A loop tryptophan is the most distinctive residue of this site on a RICIN domain-containing protein from Actinomycetes, and the starting 66-residue minibinder gathers side chains from three helices around it. All structures and effects on binding described here are computed predictions, not measurements.

Target sequence: MAAGVLVYSHASGGRCVDIVGDKGKDGSPLEIWDCNGHNWQKWDFRSDGTARSMGLCMDIAWASTENGAVIQLAKCNGGWAQKFKVNSSHDLVNTAIGKCVDVKDTGTANGTRLQLWTCNGQDNQKWSKR

Starting binder sequence: QNLKGLSAKEVAADSLGYYKARYGEYVSTMQDLVDYGREKGASEKVVEAFEEIAADPELKNKFESL

The tryptophan, target W62, meets binder Y18 and Y23 in helix 1, Y36 and K40 in helix 2, A42 in the following loop, and V46 and F50 in helix 3. Helix 1 also reaches target D26, D59 and W80, while the binder's N-terminal loop lies against target A96 and I97. Each design is built from and compared with the baseline, the best design so far. Edits always refer to the binder.

Design 1 combines L3V in the N-terminal loop with Y18F in helix 1, and predicted affinity weakens greatly. L3 rests on target W80 and shares a backbone hydrogen bond with target A96, which valine only grazes. Phenylalanine stays against target D59, A63 and N77 but, lacking the hydroxyl, loses the hydrogen bonds to D59 and the target I60 backbone. Either loss could explain the decline.

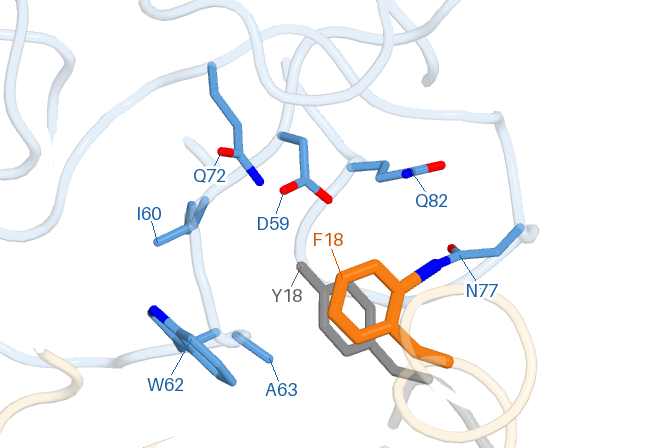
Y18F near target D59, I60 and N77, with the old side chain gray, the new one orange and target residues blue. Throughout, dashed lines are the polar contacts of just the one model drawn; only those that persist from model to model count as bonds in the text.

Design 2, with R22Q and Y23F in helix 1, is expected to bind more tightly than the baseline. Position 22 trades a salt bridge with target D26 for a hydrogen bond to target N77. Phenylalanine keeps a ring against target W62, and binder Y18 gains a hydrogen bond to that residue's backbone. The neutral amide may let the helix settle better, although neither edit is tested alone. Both are carried forward.

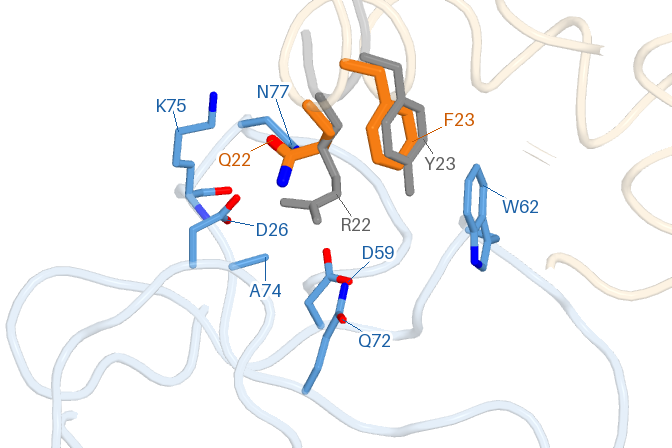
R22Q and Y23F with target D26, W62 and N77.

Design 3 pairs K4P in the N-terminal loop with F23M, and its modelled binding is looser than the baseline's. Position 4 still meets target I97 and position 23 still meets target W62, so the contacts do not explain the result. A flexible methionine may fit the indole less well than a flat ring does.

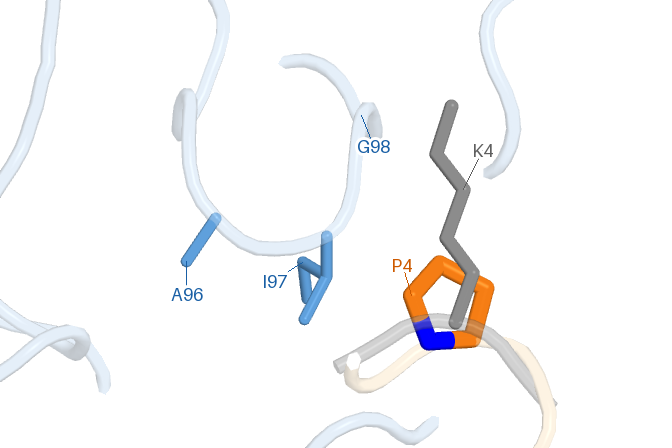
K4P beside target A96, I97 and G98.

When design 4 introduces N2Y, Q22N and A42E, predicted binding falls steeply. The binder can no longer be placed reliably, leaving only the old contacts as a guide. N2 skims target A96, Q22 bonds to target N77, and A42 sits against target W62. Asparagine may be too short to keep that bond, and glutamate may be too large and polar beside the indole.

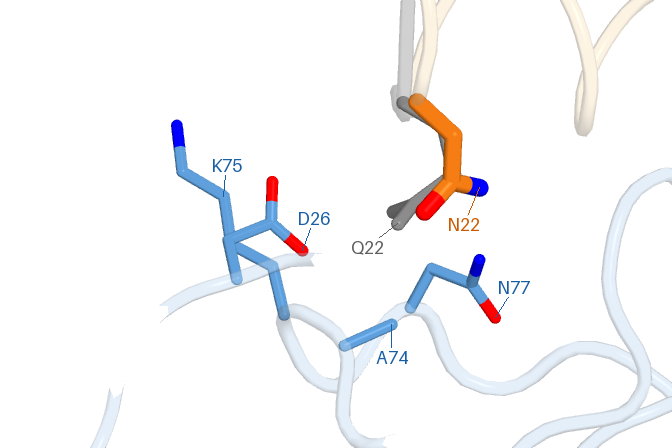
Q22N near target D26, K75 and N77.

Design 5, carrying S15D and Y19G in helix 1 plus A42K, is predicted to be far less able to bind. No dependable pose emerges. In the baseline, S15 hydrogen-bonds to target W80, while Y19 bonds to the target W62 backbone and covers target A63. Glycine removes that side chain and tends to destabilize helices, and the other edits put charges where small residues sit. Any of these could contribute.

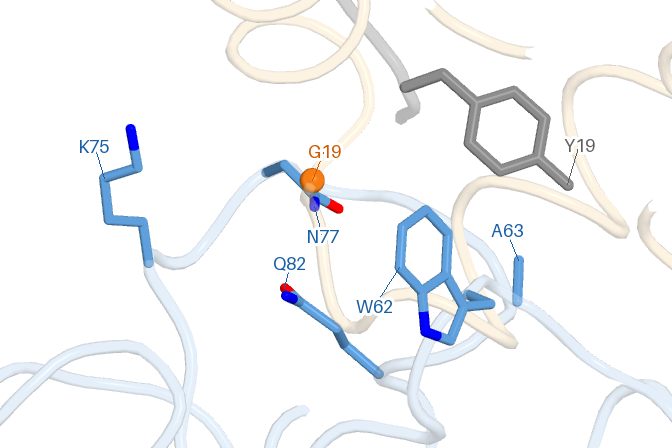
Y19G, overlaid on the baseline pose, near target W62 and A63.

Design 6 makes K4I together with G17D and A21K in helix 1, and its computed binding is better than the baseline's. Isoleucine offers target I97 a branched hydrophobic partner. Where alanine hardly reaches the target, K21 lies along target N77 and hydrogen-bonds to its backbone. D17 only brushes N77, though replacing glycine may steady the helix. Together these changes appear to outweigh the loss of the bond from binder Y18 to the target W62 backbone. All three join the baseline.

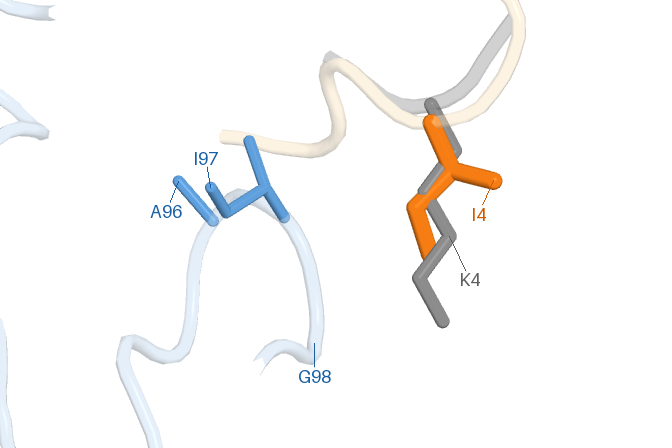
K4I beside target A96, I97 and G98.

In design 7, K40Q in helix 2 and V46I in helix 3 improve predicted affinity. Both positions keep their partners: target W62 for glutamine, and target W62 and S64 for isoleucine. Binder Y18 regains its bond to the W62 backbone. An extra carbon at 46 and the removal of charge at 40 may make a snugger enclosure for the indole. Both edits are retained.

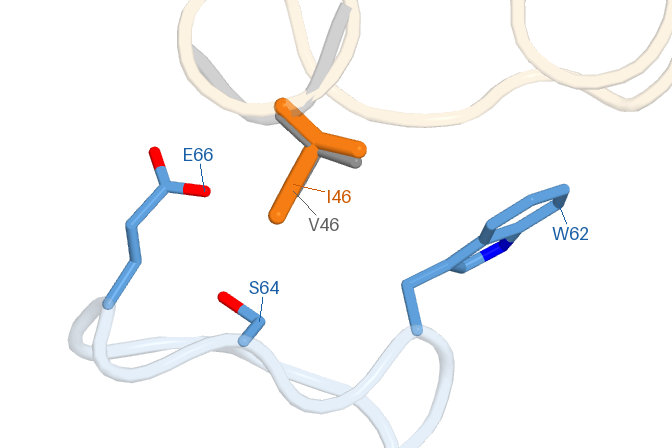
V46I with target W62, S64 and E66.

Design 8, with I4M and the helix 2 edit G37Y, is expected to bind much less tightly than the baseline. Its placement on the target is uncertain. In the baseline, I4 touches target I97 and G37 lies at the very edge of target W62, so a tyrosine may fill space that the tryptophan needs. A contribution from methionine cannot be excluded.

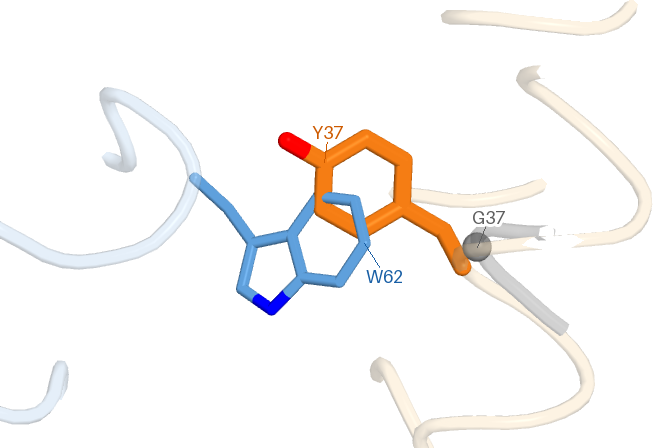
G37Y, overlaid on the baseline pose, with target W62.

Design 9 combines V11K in helix 1 with A42V, and modelled binding is far looser. No clear bound arrangement is found. V11 ordinarily nestles against target T65 and W80, where a long charged side chain may fit poorly. Valine at 42 adds branching that could crowd target W62.

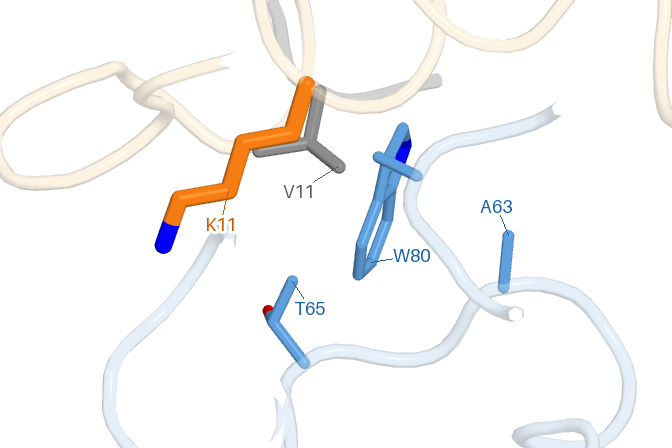
V11K near target A63, T65 and W80.

With Q1N, I4R and F23Y in design 10, predicted binding stays about level. The first residue remains marginal, near target A96, and arginine keeps the contact with target I97, presumably through its aliphatic stem. Tyrosine still meets target W62, although binder Y18 loses its bond to that backbone. Either aromatic ring thus seems acceptable at 23. The baseline is unchanged.

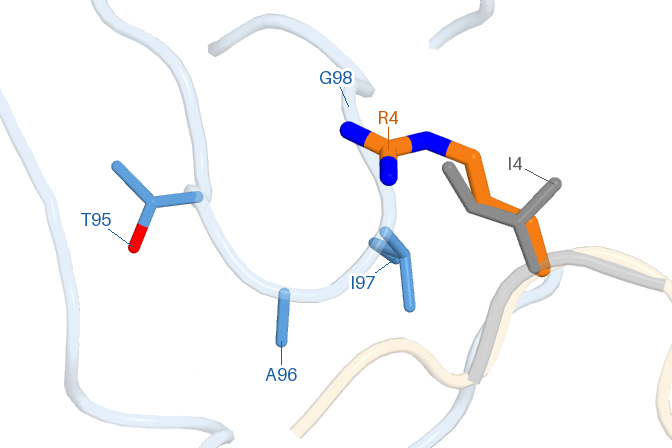
I4R beside target T95, A96 and I97.

Design 11, carrying I4P and the helix 2 edit D35N, is predicted to bind about as well as the baseline. Proline only skirts target A96 and I97, and position 35 makes no lasting contact before or after. This tolerance of proline hints that F23M is the costlier edit in design 3, though the backgrounds differ. Neither new edit is kept.

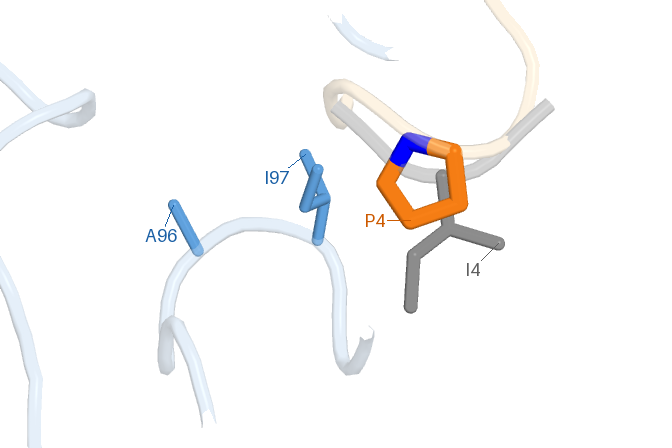
I4P beside target A96 and I97.

Design 12 makes Y36H in helix 2 and S43N in the following loop, and its computed binding is far worse than the baseline's. The complex has no trustworthy pose. Histidine offers less surface than tyrosine for covering target W62, and asparagine may not reproduce serine's hydrogen bond to target E66. The two effects cannot be separated.

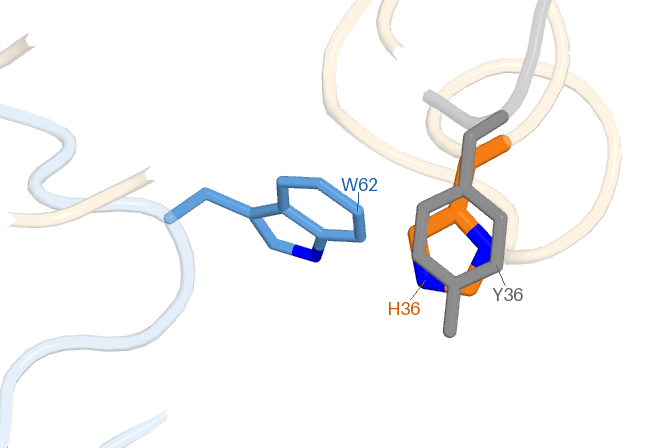
Y36H with target W62.

In design 13, Q22R and I46L sharply weaken predicted affinity. Arginine restores the salt bridge to target D26 but gives up glutamine's hydrogen bonds to target N77 and the target K75 backbone. Leucine holds target W62 and loses target S64. Binder Y18 also loses its packing against target D59 and its bonds to the target I60 and W62 backbones, suggesting that one or both edits unseat helix 1.

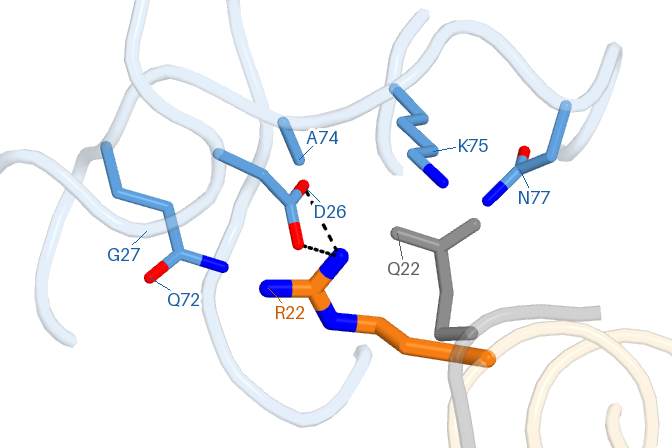
Q22R near target D26, K75 and N77.

Design 14, with V11N, Y18S and Q22D along helix 1, is expected to bind much less tightly than the baseline. Its bound position is unresolved. Serine is probably too short to replace tyrosine's network around target D59, and asparagine brings a polar group to target W80. Aspartate may both fall short of target N77 and be repelled by target D26.

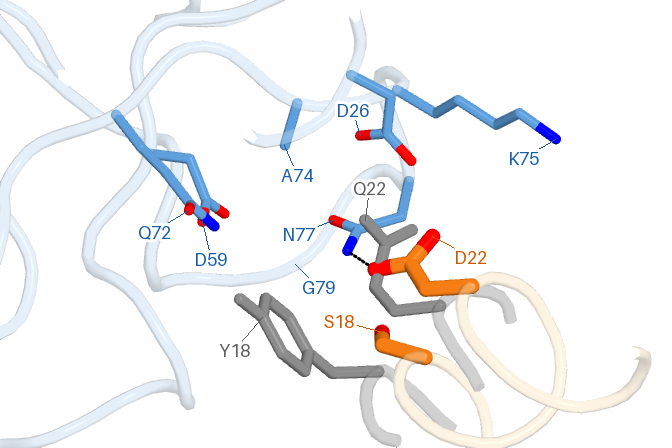
Y18S and Q22D with target D26, D59, K75 and N77.

When design 15 introduces V11Q and S43H, predicted binding drops a long way. Glutamine hydrogen-bonds to target T65 but leaves target W80, histidine loses serine's bond to target E66, and binder I46 comes away from target W62. New contacts, including a salt bridge from binder K45 to target E66, apparently do not compensate.

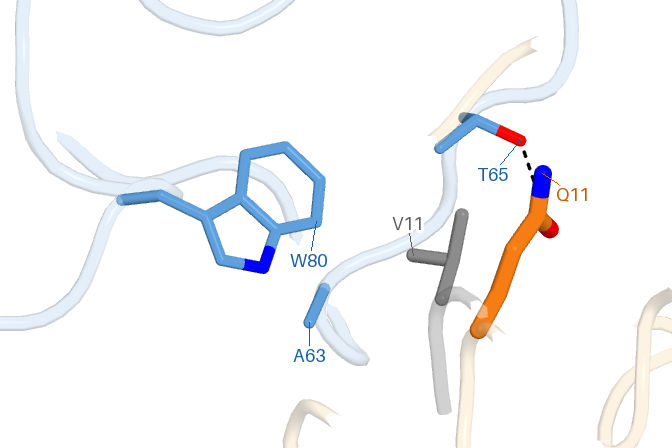
V11Q near target A63, T65 and W80.

Design 16, carrying I4Y, F23V and the helix 3 edit K45Y, is predicted to be far less able to bind. Y4 keeps the contact with target I97 and adds target G98, while Y45 still leans on target E66. Valine at 23 no longer reaches target W62. That is the most visible loss, although removing the positive charge near E66 may also matter.

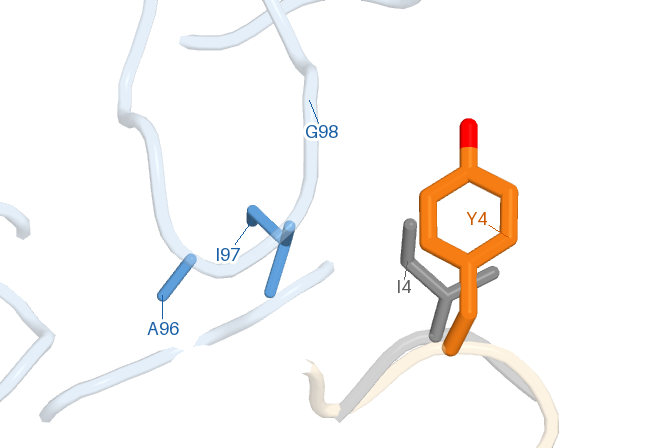
I4Y beside target A96, I97 and G98.

The best design overall is design 7, which carries K4I, G17D, A21K, R22Q, Y23F, K40Q and V46I. It is predicted to bind far better than the starting binder, with a confidently modelled interface.

Final binder sequence: QNLIGLSAKEVAADSLDYYKKQFGEYVSTMQDLVDYGREQGASEKIVEAFEEIAADPELKNKFESL

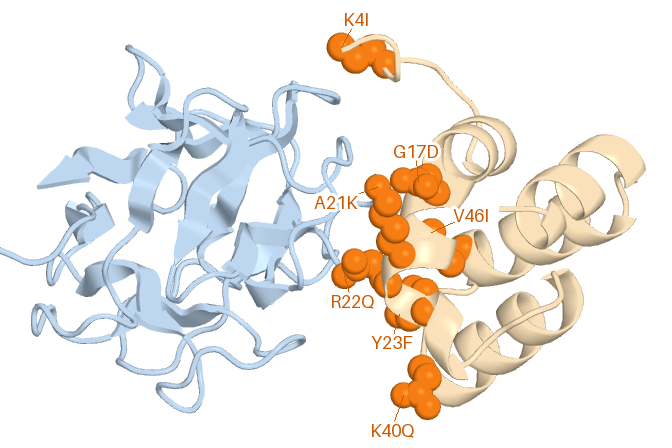
The whole final complex, with the target pale blue, the binder pale orange and side chains that differ from the start as orange spheres.

The predictions favor a close, largely hydrophobic enclosure for target W62: binder phenylalanine or tyrosine at 23, aromatic Y36 and F50, isoleucine at 46, glutamine at 40, and small residues at 37 and 42. Along helix 1 they favor Y18 and Y19 for hydrogen bonds to target D59 and the nearby backbone, K21 and Q22 at target N77, and V11 and S15 at target W80. Binder S43 suits target E66 and binder L3 suits target W80, whereas position 4 accepts varied side chains. Because the edits come in groups, the liabilities are inferred: added bulk at 37, 42 or 43, a nonaromatic residue at 23, a polar one at 11, a charged or shorter one at 22, and loss of tyrosine at 18, 19 or 36.